Reshaping a nanobody against a Rhodospirillales cupin

The target is a cupin from Rhodospirillales, possibly one domain of a larger protein: MQDIREESEEVLYTTADIATAGDADIAALKERAARNPRKRCRLCTHSDSLAELHGMLIVHGRDAYVRPHRHAGKAETLHVIEGTAVLVVFDGDGAITRAEALAPVGSGRSFYYRMPEGVFHSLLITSDWLVFYESTTGPFDRTKTENAPWSPEDGDDDDVKDYMARLLGEADCLAANSEK

The starting binder is a 125-residue nanobody: QVQLVESGGGSVQAGGSLRLSCVASGDILSAPTIGWFRQAPGKEREGVAALILLYDYPYYADSVKGRFTVSLDNAKNTVYLQMNSLKPEDTALYYCAARLLDTSDSGEDPFQRYWGQGTQVTVSA

Modelled complex:
Amino acid sequence: MQDIREESEEVLYTTADIATAGDADIAALKERAARNPRKRCRLCTHSDSLAELHGMLIVHGRDAYVRPHRHAGKAETLHVIEGTAVLVVFDGDGAITRAEALAPVGSGRSFYYRMPEGVFHSLLITSDWLVFYESTTGPFDRTKTENAPWSPEDGDDDDVKDYMARLLGEADCLAANSEK
Amino acid sequence: QVQLVESGGGSVQAGGSLRLSCVASGDILSAPTIGWFRQAPGKEREGVAALILLYDYPYYADSVKGRFTVSLDNAKNTVYLQMNSLKPEDTALYYCAARLLDTSDSGEDPFQRYWGQGTQVTVSA
Repeated sequence: MQDIREESEEVLYTTADIATAGDADIAALKERAARNPRKRCRLCTHSDSLAELHGMLIVHGRDAYVRPHRHAGKAETLHVIEGTAVLVVFDGDGAITRAEALAPVGSGRSFYYRMPEGVFHSLLITSDWLVFYESTTGPFDRTKTENAPWSPEDGDDDDVKDYMARLLGEADCLAANSEK
Repeated sequence: QVQLVESGGGSVQAGGSLRLSCVASGDILSAPTIGWFRQAPGKEREGVAALILLYDYPYYADSVKGRFTVSLDNAKNTVYLQMNSLKPEDTALYYCAARLLDTSDSGEDPFQRYWGQGTQVTVSA
């Protein structure tokens, strides 16, 4: 990867004015993600956190925990590039209200979603790697993200594993009922 | 191309037990989830129990927790549903189902679900 500023082991920024990304960038992101505790890494294609448009190429390993959360004051989009996941949507009590299988274009499944503000959601990664592109509005403001109070915290590895397994079981049942 | 064959259904008095078997033709460990659904006359099909093989986790619907147990015998490529303390409302056609996640790079549906033919369970009062 060329023209990169490393902000952390999980967060890279392009320094190029016109940013492009290809297979080599995905491979480098996977290599970095494999070495860090949370098994994730992203390439931000916007110049800094103050940009009006945020666009990120993101890699998560199978064990990456996407803690249920919601955003105030912004929506976000997600495009699956590689791998598979289940999008789960929650009500305010932590019950799953919607489960959507996600896979790359050509699979017959959705490869994209737009998440409005205020909706609790998460991703259950079902492949060795999930590669996706995410866009949202800036500037970045960490006070506008709320983790779901019912969800286990990062670092509680046994609780996190059990939680994700329970969610996947519930999501699978919900999906089977809607497949009629 | 997974094929699933259920057996072990039958008639039993309330409070009785049955064990259902589901023999898979393919390697069952390649299915990240495998489990049991049921459908009673005039009702929608519902999930009963599953092995979430991705996380090595048994999942149960609330209506059967504590009464039903799902298990796996790798050597026989067979998933079992042990049903204890059966009630008349457990009467249904029981299906084994497997969901193959991340199984294709050729544009096939990686979430394809495969179903068995079903086995009838009847619980009399």

The site combines a helical stretch of the target, from Lys161 to Glu179, with neighboring strands and loops carrying Thr84, Val86, Ala101, Arg109 and Thr126. The nanobody's CDR2 lies along the early part of the helix, while CDR3 reaches both its far end and the strands and loops. Residues are numbered sequentially along each chain, without an antibody numbering scheme.

All structures and binding outcomes here are predictions, with no experimental measurements behind them. Each mutant is compared with the parent sequence, meaning the best design up to that point.

The first mutant swaps Tyr55 to Gly in CDR2, where the tyrosine lies against the target's Lys161, Met164, Ala165 and Leu168. The predicted result is a large loss of binding relative to the parent. No reliable bound structure emerges. Glycine leaves nothing to cover this mostly nonpolar face of the helix, which probably costs the binder an anchor.

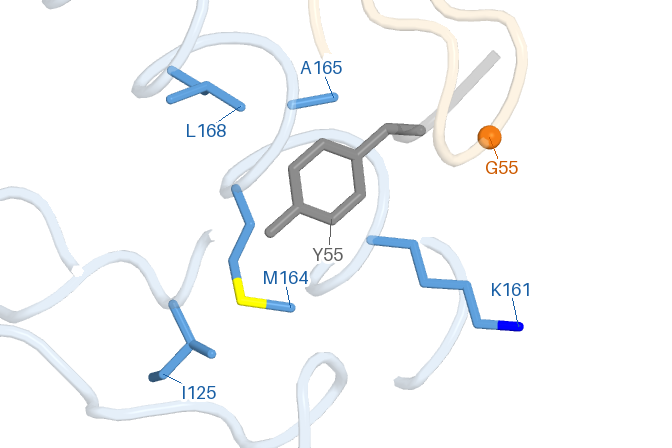
Tyr55 to Gly beside the target's Lys161, Met164, Ala165 and Leu168, with the old side chain in gray, the new one in orange and target residues in blue. Dashes in these pictures mark polar contacts in a single prediction; the text goes by what most predictions agree on, which may be fewer bonds.

Next come two CDR3 swaps, Arg99 to Ser and Asp109 to Tyr. Arg99 forms salt bridges with the target's Asp172 and Glu179, despite sitting near the target's positive Arg109, which pairs with the binder's Asp109. With both in place, the binder plausibly binds worse in the model. The pose shifts, Ser99 only grazes Asp172, and Tyr109 finds no lasting partner. Lost charge pairing is the likely cause, though the two swaps cannot be separated.

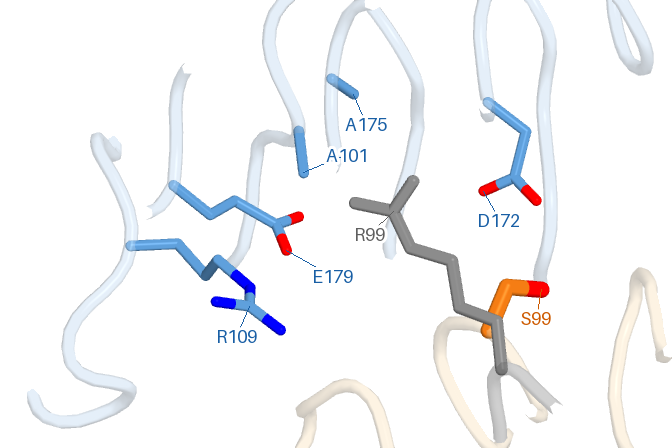
Arg99 to Ser, with the target's Arg109, Asp172 and Glu179.

Another mutant changes Arg113 to Phe. This CDR3 arginine forms salt bridges with the target's Asp172 and Glu179, hydrogen bonds to the Asp172 backbone and rests against Ala176. Predicted binding is severely impaired. The model cannot settle on a placement, probably because a phenyl ring offers this acidic patch neither charge nor hydrogen bonds.

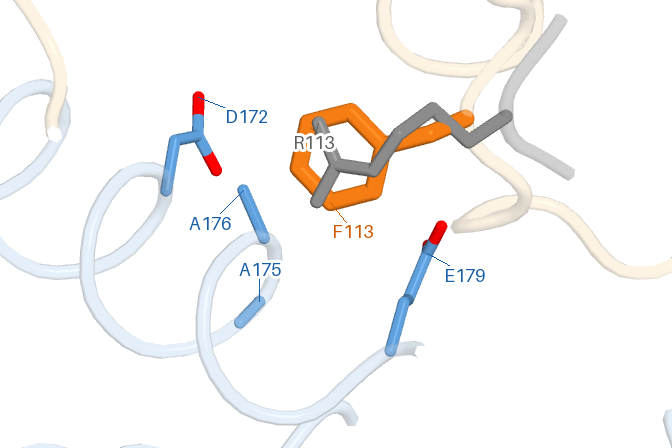
Arg113 to Phe, with the target's Asp172, Ala176 and Glu179.

Tyr59 to Arg is then paired with Gly107 to Arg. In CDR2, Tyr59 covers the target's Gly169 and Glu170, while Gly107 in CDR3 just brushes the target's Gly106 and Ser107. Here, computed binding gets much worse, and no dependable pose is found. Losing a flat ring against the helix could be responsible, as could adding bulk and positive charge near the loop bearing the target's Arg109.

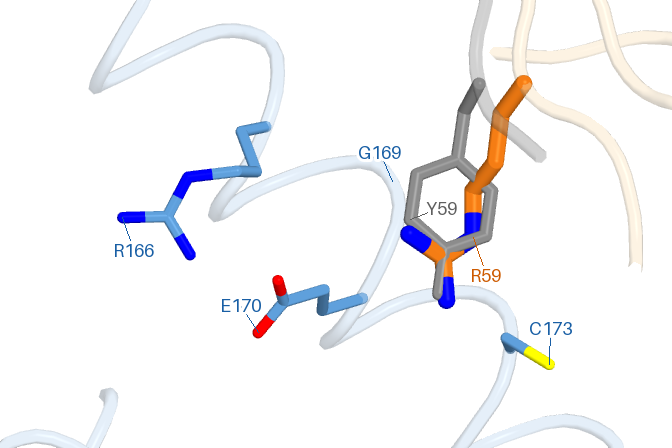
Tyr59 to Arg, with the target's Arg166, Gly169, Glu170 and Cys173.

The next mutant combines Asp109 to Glu with Gln112 to Arg in CDR3. Asp109 makes a salt bridge with the target's Arg109, which Gln112 only skims. Versus the parent, this is predicted to be the stronger binder, and both swaps are carried forward. Glu109 keeps the salt bridge and Arg112 stays peripheral. The binder's Pro110 gains a backbone hydrogen bond to Arg109 while leaving the target's Thr84. The longer acid may let the loop sit more comfortably, but neither swap can be credited alone.

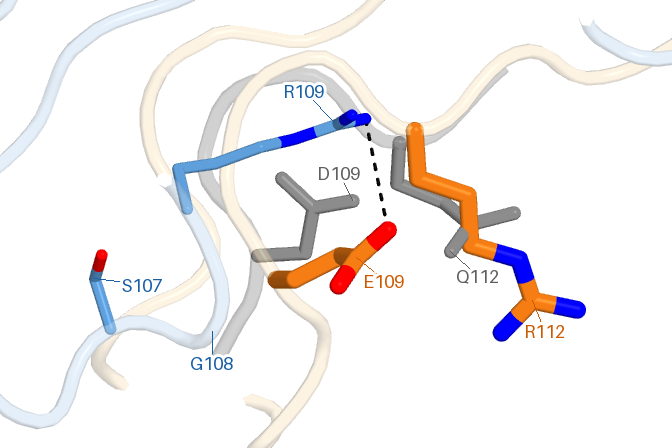
Asp109 to Glu and Gln112 to Arg, with the target's Ser107, Gly108 and Arg109.

Thr33 to Trp is tried with Phe111 to Leu. Thr33, in CDR1, hydrogen bonds to the target's Asp172. Phe111, in CDR3, nestles among the target's Thr84, Val86, Ala101 and Thr126, with a backbone hydrogen bond to Arg109. The modelled result is a large loss. Trp33 keeps a bond to Asp172 and reaches Thr126 and Leu168, but Leu111 retains only Thr84 and the backbone bond. The binder's Tyr55 also slips off Leu168. An underfilled hollow, crowding by tryptophan or both may be at work.

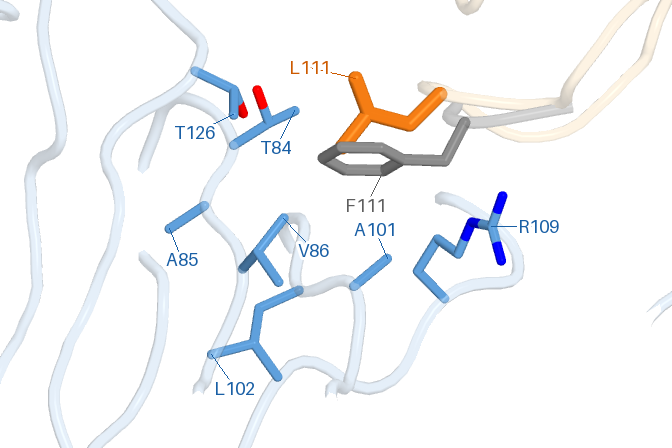
Phe111 to Leu, with the target's Thr84, Val86, Ala101, Arg109 and Thr126.

Back in CDR2, a mutant swaps Tyr55 to Val, replacing the ring that lies over the target's Met164, Ala165 and Leu168. With valine in place, the binder is expected to bind far worse. As with glycine, no convincing complex forms. Being nonpolar is apparently not enough, and the position seems to need the reach and breadth of a ring.

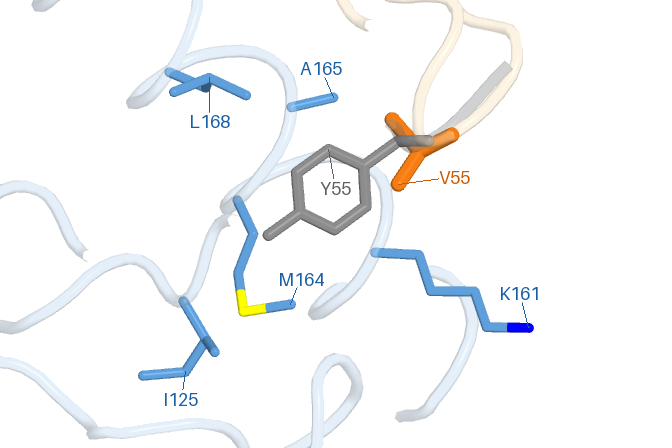
Tyr55 to Val, with the target's Met164, Ala165 and Leu168.

Nearby, the swap is Tyr57 to Ser. This CDR2 tyrosine leans on the target's Asp162, Ala165 and Arg166. Binding-wise, the mutant is predicted to be improved, and it becomes the parent sequence. Ser57 gives up that packing and hydrogen bonds to Asp162. A small polar side chain may suit this charged edge of the helix better than a bulky ring.

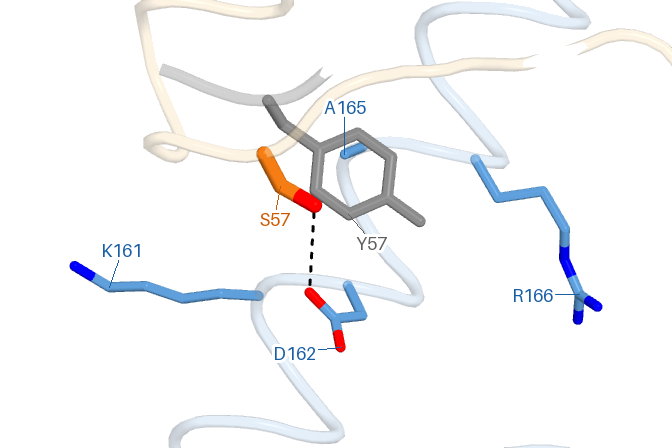
Tyr57 to Ser, with the target's Asp162, Ala165 and Arg166.

In CDR1, the next swap is Pro32 to Leu, at a position with no consistent target contact. Modelled binding gets better, so Leu32 is kept. It settles against the target's Thr126 and Leu168, while the binder's Thr33 engages Asp172 and its Leu54 meets Leu168. Added nonpolar contact may help, as may freeing the backbone from proline's constraint. Ser57 loses its bond to Asp162, so that bond appears dispensable.

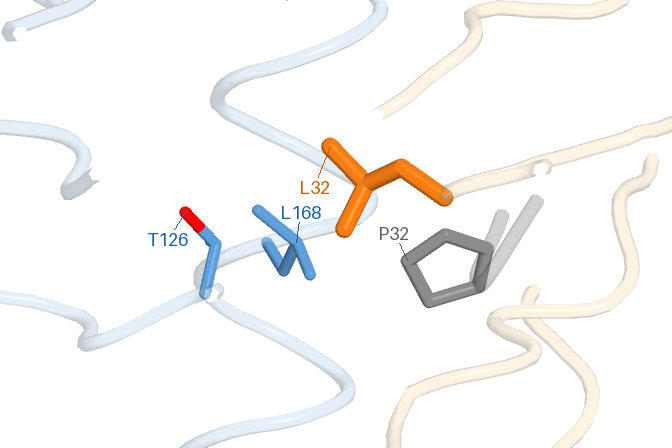
Pro32 to Leu, with the target's Thr126 and Leu168.

Phe111 to Leu now appears by itself. In this parent, the ring touches the target's Thr84, Val86, Ala101, Arg109 and Thr126. Versus the parent, the mutant is probably the weaker binder, going by the prediction. Leucine keeps Thr84, Ala101 and the backbone bond to Arg109 but no longer reaches Val86 or Thr126. The larger, flatter phenylalanine seems to fill this hollow better.

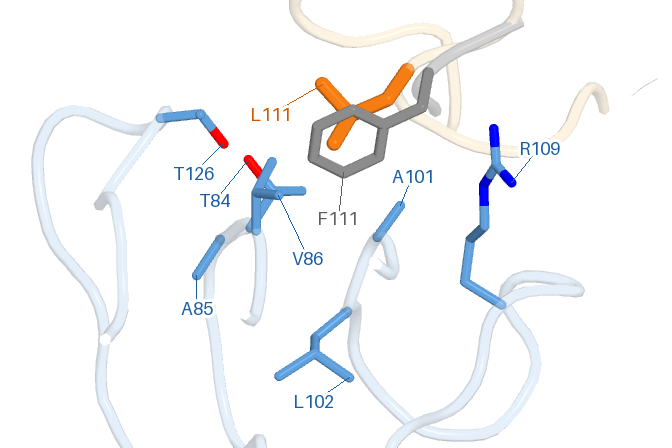
Phe111 to Leu, with the target's Thr84, Val86, Ala101, Arg109 and Thr126.

Tyr59 to Gly then comes with Arg99 to Tyr. Tyr59 spans the target's Gly169, Glu170 and Cys173, and Arg99 pairs with Asp172 and Glu179. The computed result is a steep loss relative to the parent. Gly59 makes no steady contact, and Tyr99 lies against Asp172 without a charge to offer it. Giving up both helix coverage and salt bridges likely explains the drop, in unknown proportions.

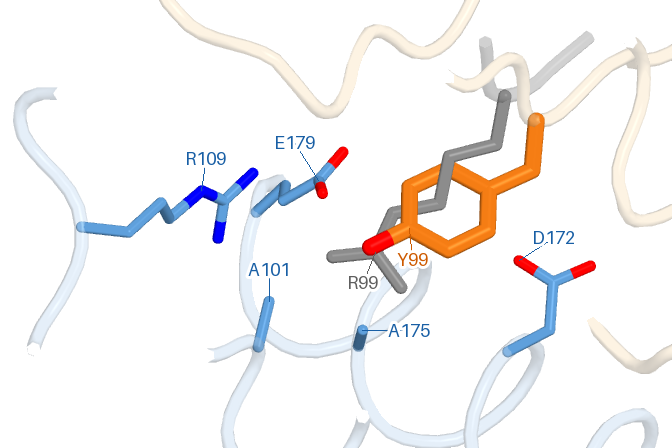
Arg99 to Tyr, with the target's Arg109, Asp172 and Glu179.

Another CDR2 mutant joins Tyr55 to Ser with Ser57 to Asn. Tyr55 covers the target's Lys161, Met164, Ala165 and Leu168, whereas Ser57 only grazes Ala165. With these swaps, the binder plausibly binds far worse in the model. Ser55 scarcely reaches Ala165, although Asn57 hydrogen bonds to Asp162. Given the glycine and valine results, the missing ring is the likelier cause, but asparagine is not tested alone.

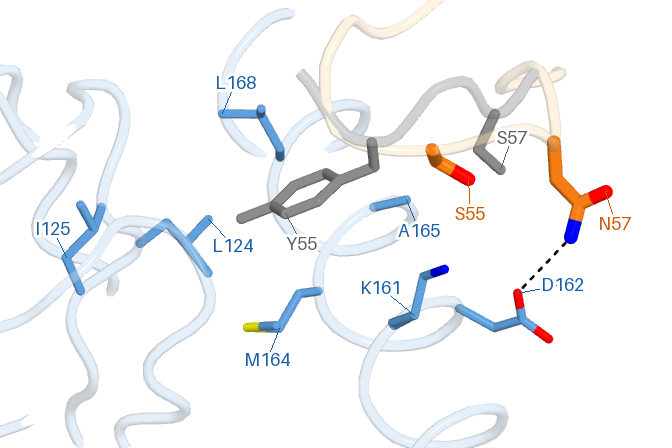
Tyr55 to Ser and Ser57 to Asn, with the target's Lys161, Asp162, Met164, Ala165 and Leu168.

The next swap is Arg113 to Asn, at the residue that ties CDR3 to the target's Asp172, Ala176 and Glu179. Predicted binding is heavily impaired. Asn113 hydrogen bonds to Glu179, but the salt bridges and the link to Asp172 are gone. Since neither an aromatic nor a neutral polar residue substitutes, arginine's length and positive charge are probably what count.

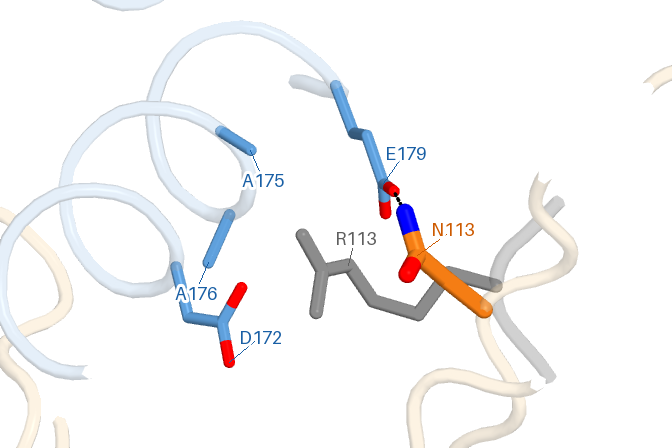
Arg113 to Asn, with the target's Asp172, Ala176 and Glu179.

In CDR1, Leu32 to Tyr replaces the side chain resting on the target's Thr126 and Leu168. Computed binding stays about where it was, and the parent keeps Leu32. Tyr32 has no stable contact and the binder's Thr33 lets go of Asp172, while its Tyr55, Ser57 and Leu101 gain hydrogen bonds. These changes may offset each other, or the earlier gain may owe more to removing proline than to leucine's own contacts.

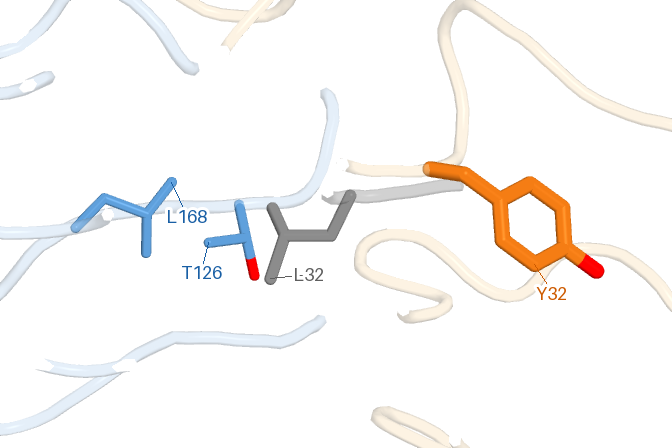
Leu32 to Tyr, with the target's Thr126 and Leu168.

Arg99 to Ile is combined with Phe111 to Ile in CDR3. Arg99 pairs with the target's Asp172 and Glu179, and Phe111 occupies the hollow around Val86. Versus the parent, this mutant is predicted to be a much weaker binder. Ile99 touches Asp172 without a salt bridge, and Ile111 keeps only Thr84, losing even the backbone bond to Arg109. Both changes probably contribute, though neither is isolated.

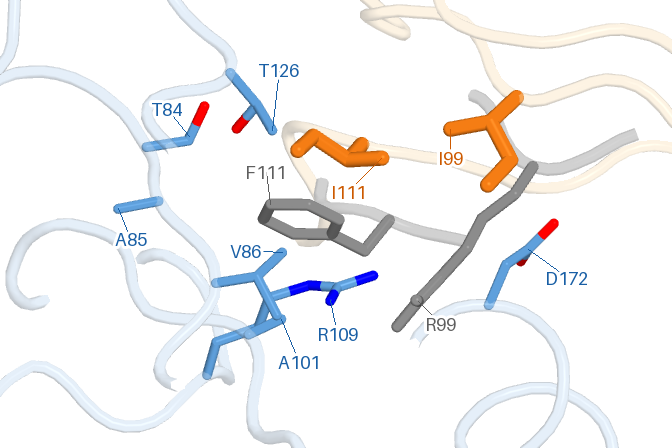
Phe111 to Ile and Arg99 to Ile, with the target's Thr84, Val86, Ala101, Arg109, Thr126 and Asp172.

The best design overall carries Pro32 to Leu, Tyr57 to Ser, Asp109 to Glu and Gln112 to Arg. It is predicted to bind far better than the start, with a confidently modelled interface.

Its sequence is: QVQLVESGGGSVQAGGSLRLSCVASGDILSALTIGWFRQAPGKEREGVAALILLYDSPYYADSVKGRFTVSLDNAKNTVYLQMNSLKPEDTALYYCAARLLDTSDSGEEPFRRYWGQGTQVTVSA

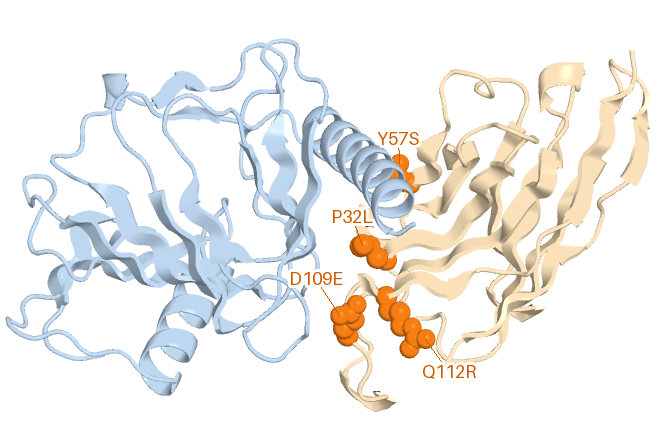
The final complex, with the target in pale blue, the binder in pale orange and the side chains that differ from the start as orange spheres.

For this target, the predictions favor a binder with aromatic rings on the nonpolar surfaces and positive charge at the acidic end of the helix. They favor Tyr55 over the target's Met164, Ala165 and Leu168, Phe111 in the hollow by Val86, and Arg113 at Asp172 and Glu179. Arg99 and Tyr59 also look worth keeping, although they are only ever changed alongside other residues.

Around that core, the models prefer a small polar serine to tyrosine at binder position 57, and leucine or tyrosine to proline at 32. Glu109, facing the target's Arg109, is favored as a pair with Arg112. What they argue against is shrinking the rings at 55 and 111 or removing the charges that meet the target's Asp172 and Glu179.